Designing an antibody Fv against MreC

The target is the rod shape-determining protein MreC from Lactiplantibacillus, possibly a single domain of it: MTIISVGDRVTYPSVMSAGQLIIAGGVGKVVEIKPDLFGKSSRRIAVVEASGRKFEIFISALSQVN

The starting Fv has a heavy chain (HC) and a light chain (LC), each numbered sequentially: VH: EVQLVQSGAEVKKPGSSVKVSCKASGYSLTDTYMHWVRQAPGQGLEWIGEIDPEDDETKYNQKFKDRATLTVDKSTSTAYMELSSLRSEDTAVYYCARDLPVQPYIGMAVWGQGTLVTVSS VL: DIQMTQSPSSVSASVGDRVTITCKASQSISNYLAWYQQKPGKSPKLLIYKAGNLFSGVPSRFSDSGSGTDFTLTISSLQPEDFATYFCQQDYSFPLTFGGGTKVEIK

Predicted starting complex, target first:
Amino acid sequence: MTIISVGDRVTYPSVMSAGQLIIAGGVGKVVEIKPDLFGKSSRRIAVVEASGRKFEIFISALSQVN
Amino acid sequence: EVQLVQSGAEVKKPGSSVKVSCKASGYSLTDTYMHWVRQAPGQGLEWIGEIDPEDDETKYNQKFKDRATLTVDKSTSTAYMELSSLRSEDTAVYYCARDLPVQPYIGMAVWGQGTLVTVSS
Amino acid sequence: DIQMTQSPSSVSASVGDRVTITCKASQSISNYLAWYQQKPGKSPKLLIYKAGNLFSGVPSRFSDSGSGTDFTLTISSLQPEDFATYFCQQDYSFPLTFGGGTKVEIK
């Protein structure tokens, strides 16, 4: 299990669906970590900031930048 | 791009079992949940269950809990749904589907092409 | 289990018509509702997630409203490519459940 904390620099993947780019992959900073709403899963969600924009992504899709 | 590619159509006899495969590409299998959904001819959609490939935790629709088994093979990025004790009512198209890892909880955004399973004498 | 009751079961409409489809949950699901479009022989396609949020790439003529138990999907001006079956689905609690579907047919 990778330990990702607020303040970490992370890489995130390009995400595509139905032929449409949802986000272009890159490097960002974790600014918040929060649980899945209503307790439906044990997965954690990171709010990542990149290029002045924020998005939410499962922590399992992130990799730390050293 | 995330893609889910399922195994081919199957014709089965009552009482037998079927195992449908769903190979994921684009993202790691463990980045989000895998769902299985079926649709009988001319009918609506019915959720069978989901598996969390990270820890193999499963949730099943009670209707299927005694007959369905969801598994993953992380080494091949392939999810499987096995349905046993088949009956004619199990004739349906079986889909695998998953969320995107971005904007969690946006529904089943990626679907396999479907696998027709026909159960007949 | 949360029952999703969808109506009407079918509607005949012409290009340019406004079409409204309703979906009622047997208990509150907050805004955890999704809408899917399915054409014959194809996999379902996500239209709206987390009630009120149009999925990327979906035309702006699609919209929804509602929260709690009562939800609607509206197609403001029906196009030829919109003839399909539409499903609502709750993602609030297990088991995940779908509405029975609404088939939109050309008149």

All structures and binding effects described here are computed estimates, and it would take experiments to confirm them.

1. We begin with HC T32Y/D52Y/E54W, which underperforms the starting Fv, our baseline, in silico. In the baseline, HC T32 rests against target F58, while HC D52 forms a salt bridge with target R43 and HC E54 grazes it. The variant cannot be placed reliably, but exchanging acids for bulky aromatics plausibly removes a useful charge match.

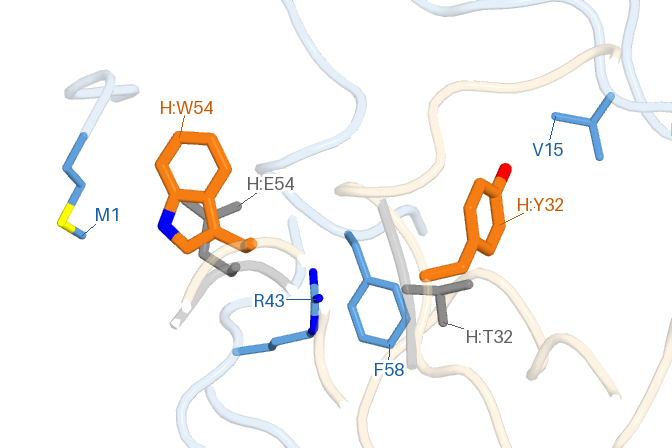
HC T32Y/E54W laid onto the earlier pose near target R43 and F58, with old side chains gray, new ones orange and target residues blue. Each close-up shows one of several predicted models, with close polar atoms joined by dashes; some don't hold up in repeat predictions, and the text doesn't count them.

2. HC T30L/Y33W/P53E also underperforms the baseline. Originally, the HC T30 backbone hydrogen-bonds to target R43, HC P53 brushes that arginine, and HC Y33 hydrogen-bonds to target S41 while lying against R43 and F58. No dependable pose emerges, so crowding by the larger side chains is only a guess.

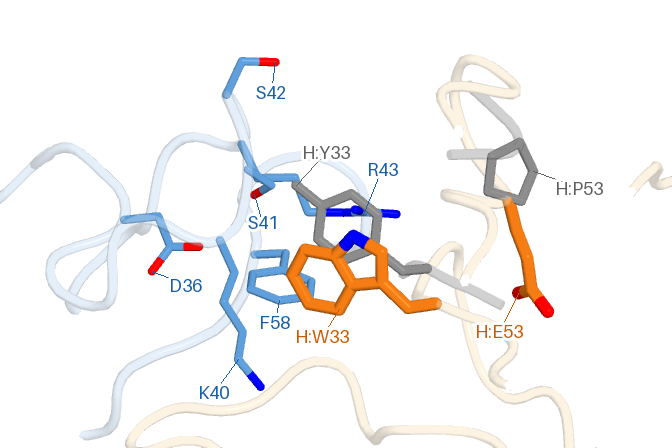
HC Y33W/P53E beside target S41, R43 and F58.

3. Combining HC Q103N with LC Y32W/S56Y leaves the design about level with the baseline, which we keep. HC N103 retains the backbone hydrogen bond to target E56. LC W32 reaches target L37 as well as F38, and LC Y56 settles against target I22, which serine only skimmed. The extra contact brings no evident predicted gain.

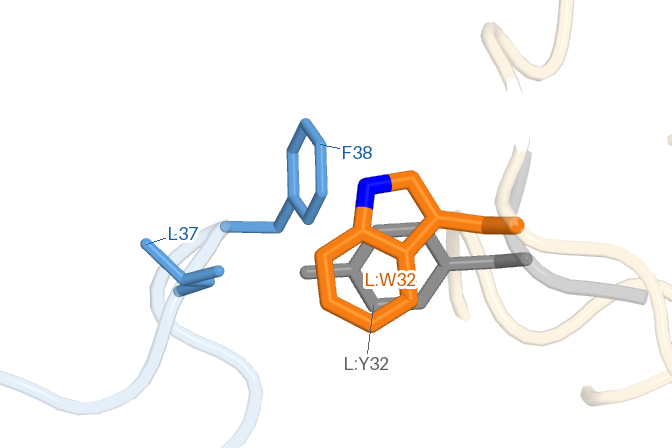
LC Y32W with target L37 and F38.

4. Next, HC D31Y/T32S/Q103L underperforms in silico. The baseline uses the backbone of HC D31 to hydrogen-bond to target R43 and S60, and that of HC Q103 to reach target E56, while HC T32 touches target F58. Backbone bonds can survive substitution, but without a trustworthy pose we cannot tell what fails.

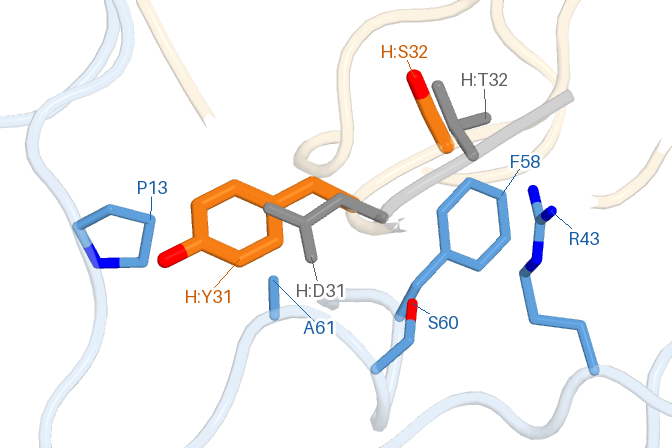
HC D31Y/T32S near target R43, F58, S60 and A61.

5. HC Y33S/L100S/V102Y outperforms the baseline in silico and replaces it. The serines largely give up the old contacts, HC 33 with target S41, R43 and F58, and HC 100 with target V15 and S17. The pose shifts, and HC Y102, in CDR-H3, lies across target P13, V15, I57 and A61, with a backbone hydrogen bond to F58. Smaller neighbours may let the ring settle on this nonpolar patch, though no substitution is tested alone.

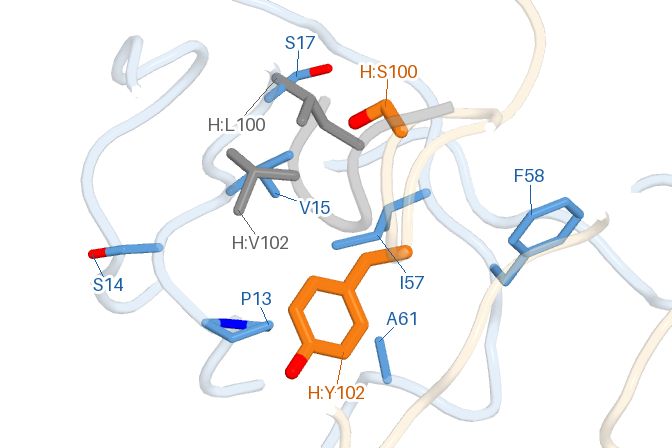
HC V102Y/L100S near target P13, V15, I57 and A61, with the old binder laid onto the new pose.

6. With HC Y102M/Y105R and LC D91E, the design underperforms the new baseline by a wide margin. Besides the ring at HC 102, it removes HC Y105, which hydrogen-bonds to target D36 and the L37 backbone. It also lengthens LC D91, the salt-bridge partner of target K40. Its pose is uncertain, perhaps because several anchors change together.

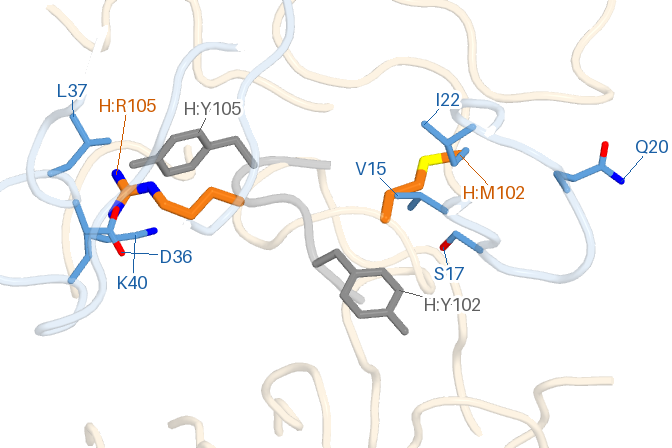
HC Y102M/Y105R laid onto the earlier pose, with target V15, I22, D36 and L37.

7. HC D31Y with LC F55D/S56P underperforms the baseline. In a different pose, HC Y31 gains a backbone hydrogen bond to target R43. However, LC D55 loses the phenylalanine's packing against target S17, A18, Q20 and I22, and LC P56 touches target I22 instead of hydrogen-bonding to Q20. A small acid probably covers this uncharged surface poorly.

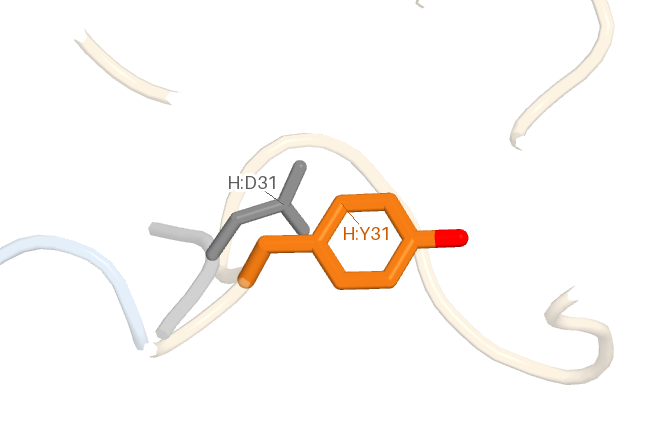
HC D31Y with the old binder laid onto the new pose, and no target residue close enough to draw.

8. HC E54Y/K59D/Y105N likewise underperforms in silico. In the baseline, HC E54 pairs with target R43, HC K59 hydrogen-bonds to the target G39 backbone, and HC Y105 lies against target L37, I45 and E56. The new contacts are unresolved, but asparagine may be too short to fill the tyrosine's place.

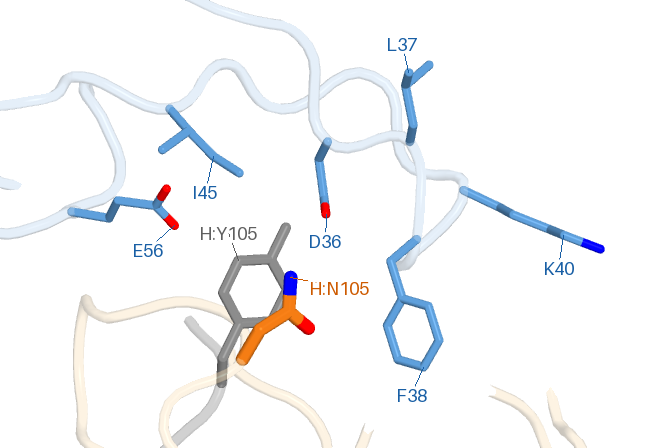
HC Y105N among target D36, L37, I45 and E56.

9. Pairing HC Y102H with LC Y32F gives a design that underperforms heavily. Both substitutions keep a ring, yet no reliable pose results. Histidine, being smaller and more polar, may suit the patch around target V15 and I57 less well. LC Y32, which touches target L37, loses its hydroxyl, and that could matter too.

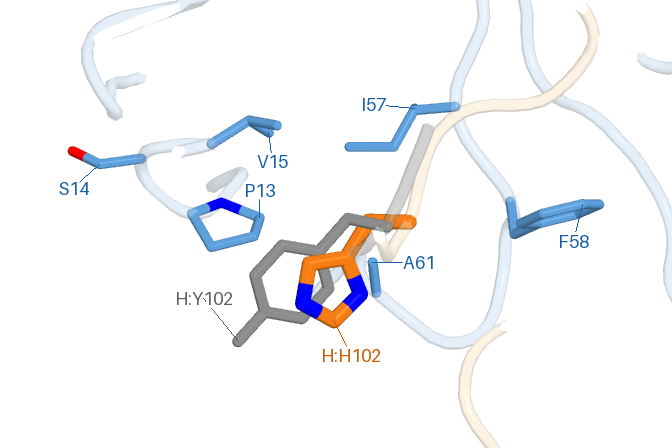
HC Y102H facing target P13, V15, I57 and A61.

10. HC E50D/I106W with LC F55W underperforms the baseline severely. Beforehand, HC E50 only grazes target K40 and HC I106 has no stable contact, whereas LC F55 fits against target S17, A18, Q20 and I22. The tryptophans may be too bulky, but there is no credible pose to check this against.

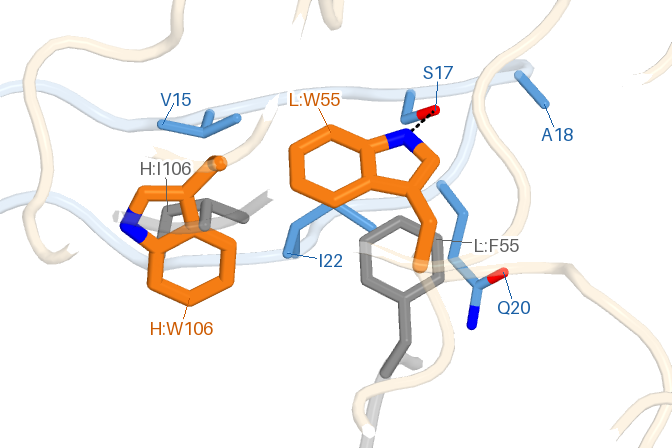
LC F55W and HC I106W near target S17, A18, Q20 and I22.

11. The design carrying HC Y27R and LC F55G/S56A underperforms in silico. HC 27 makes no lasting contact either way. LC A56 trades the hydrogen bond to target Q20 for packing on L21, I22 and I23 and a backbone bond to I22, while LC G55 keeps almost nothing of the ring's contact. The gains apparently fail to cover the losses.

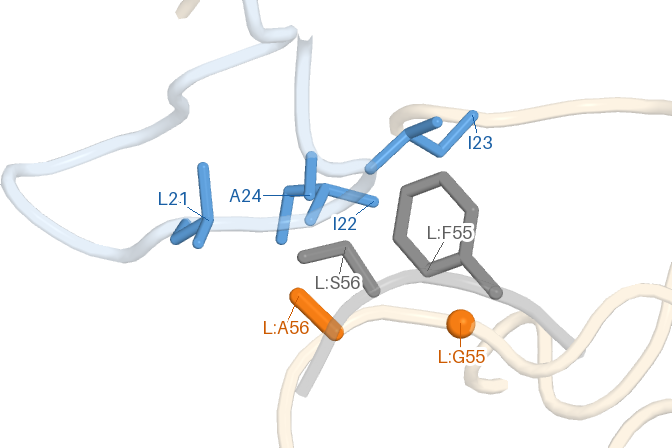
LC F55G/S56A beside target L21, I22 and I23, with the old binder laid onto the new pose.

12. HC S28T/Q103F with LC F94L outperforms in silico and becomes the baseline. HC F103 keeps the glutamine's contacts with target V15 and I57 and adds target I23 and F55. LC L94 touches target G39 as well as K40, while HC T28 stays out of steady contact. A nonpolar side chain meeting these nonpolar strand residues is a plausible source of the gain, though it is not isolated.

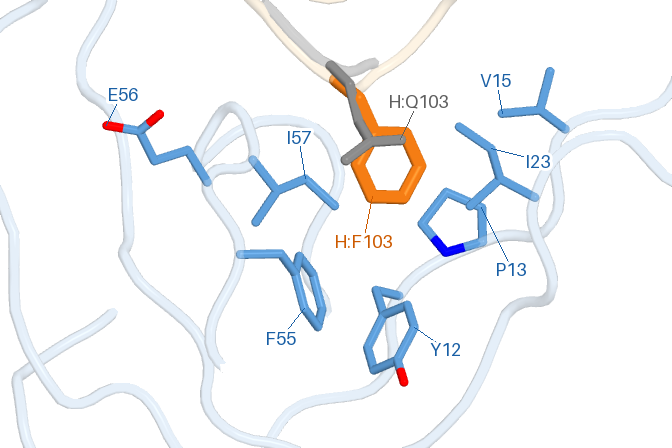
HC Q103F among target V15, I23, F55 and I57.

13. Against this baseline, HC D52Y/E54Q/I106Y underperforms sharply. HC D52 and E54 lose their salt bridges with target R43: the tyrosine merely leans on the arginine, and the glutamine disengages. HC Y106 gains packing against target I23, which seems poor compensation for the lost charge pairing.

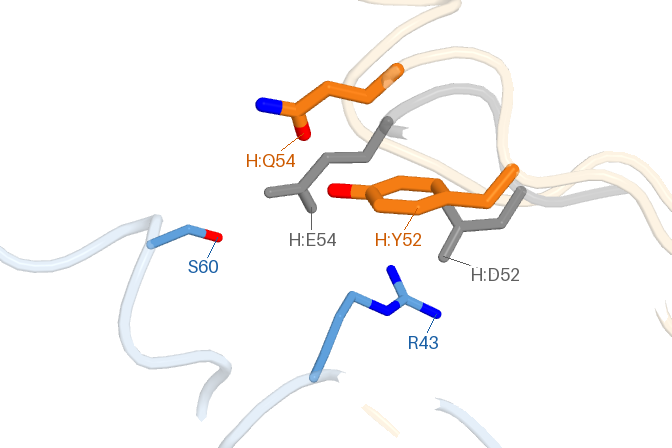
HC D52Y/E54Q with target R43 and S60.

14. HC E54S/F103M outperforms the baseline in silico, and we carry both substitutions forward. HC M103 keeps target V15, F55 and I57 and exchanges I23 for I22, which HC I106 now contacts too. Flexible methionine may fit this surface better than a rigid ring. HC S54 gives up the salt bridge to target R43, suggesting that this one is dispensable while HC D52 remains.

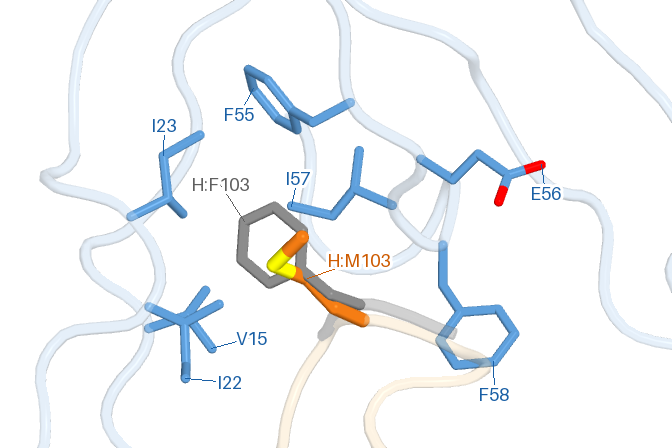
HC F103M among target V15, I22, F55 and I57.

15. HC Y102V/A109E underperforms by a large margin. HC V102 touches the same target residues as the tyrosine, and HC E109 only skims target M16 and S17, so local contacts explain little. Elsewhere, HC D52 loses its salt bridge to target R43 and HC M103 loses target I22 and F55, hinting at a wider disturbance.

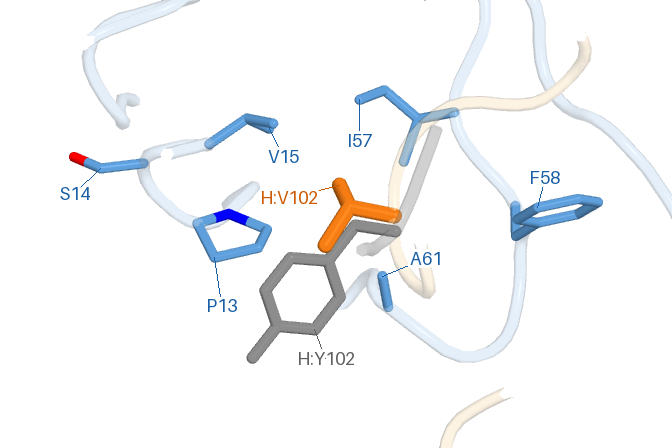
HC Y102V facing target P13, V15, I57 and A61.

16. HC S33Q/M103L with LC L94D underperforms the baseline. HC Q33 just reaches target R43, and LC D94 turns packing against target K40 into a salt bridge. HC L103 picks up target I23 but loses target F55, and HC I106 leaves target I22. Branched leucine may fit less well than methionine, or the new charge pair may not repay the cost of shedding water.

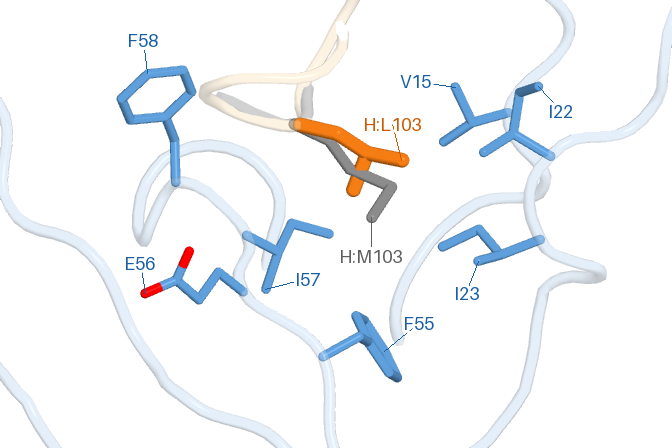
HC M103L near target V15, I22, I23, F55 and I57.

17. With HC D56G/Y102I/M103E, the design greatly underperforms in silico. HC D56 has no stable contact to lose, but HC Y102 and M103 cover the nonpolar surface around target V15 and I57. The variant has no dependable pose; removing the ring and putting a charge there are both likely to be costly.

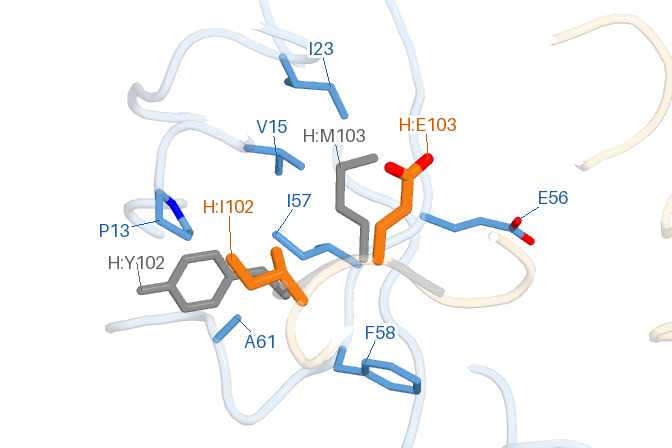
HC Y102I/M103E with target P13, V15, I23 and I57.

18. LC Y49R/L96G underperforms the baseline steeply. The framework residue LC Y49 only brushes target I22, as LC L96 does target K40, and neither replacement holds a contact. Yet the pose shifts, HC D52 loses its salt bridge to target R43, and HC Y105 loses packing against target L37 and E56. The original residues may support the binding loops indirectly.

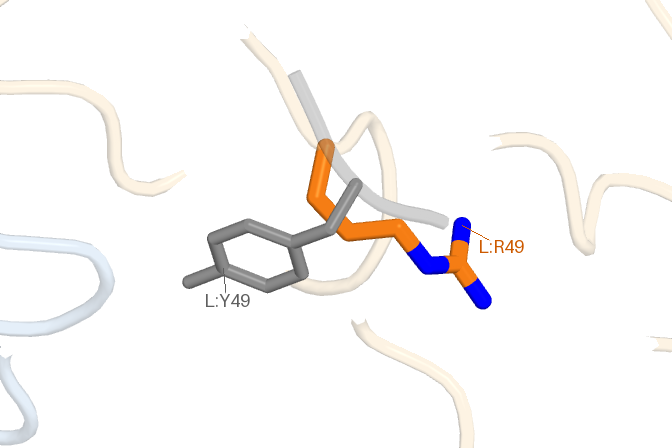
LC Y49R with the old binder laid onto the new pose, and no target residue near enough to show.

The best design overall is design 14, which carries HC S28T/Y33S/E54S/L100S/V102Y/Q103M and LC F94L and far outperforms the start in silico: VH: EVQLVQSGAEVKKPGSSVKVSCKASGYTLTDTSMHWVRQAPGQGLEWIGEIDPSDDETKYNQKFKDRATLTVDKSTSTAYMELSSLRSEDTAVYYCARDSPYMPYIGMAVWGQGTLVTVSS VL: DIQMTQSPSSVSASVGDRVTITCKASQSISNYLAWYQQKPGKSPKLLIYKAGNLFSGVPSRFSDSGSGTDFTLTISSLQPEDFATYFCQQDYSLPLTFGGGTKVEIK

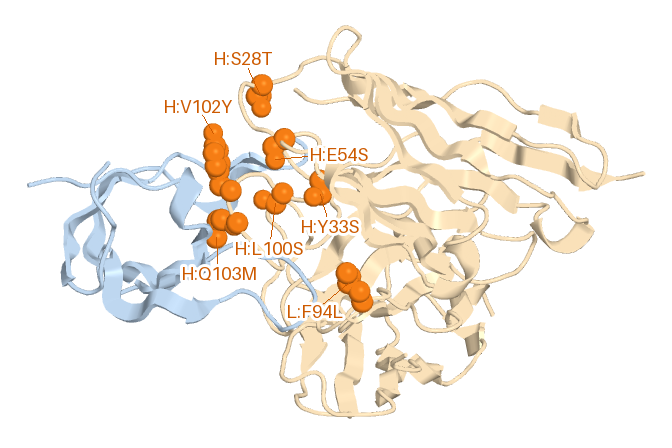
The whole final complex, with the target pale blue, the binder pale orange and side chains that differ from the start as orange spheres.

So what does MreC want from a binder? The predictions favor a CDR-H3 that covers its nonpolar strand surface. Tyrosine at HC 102 lies on target P13, V15, I57 and A61, and a hydrophobic residue at HC 103, preferably methionine, meets target V15, I22, F55 and I57. HC P104 continues the packing, and HC Y105 combines a ring against target L37 and I45 with a hydrogen bond to target D36.

Around this core, the favored model pairs charges: HC D52 with target R43, LC D91 with target K40, and LC K50 with target E56. It also keeps phenylalanine at LC 55 against target A18 and I22, and serine at LC 56 hydrogen-bonded to target Q20.

Because the substitutions come in groups, each individual preference is an inference. With that caution, the predictions argue against replacing HC Y102, HC Y105, HC D52 or LC F55, against a charge at HC 103, and against treating lightly contacting residues such as LC Y49 and L96 as free to change.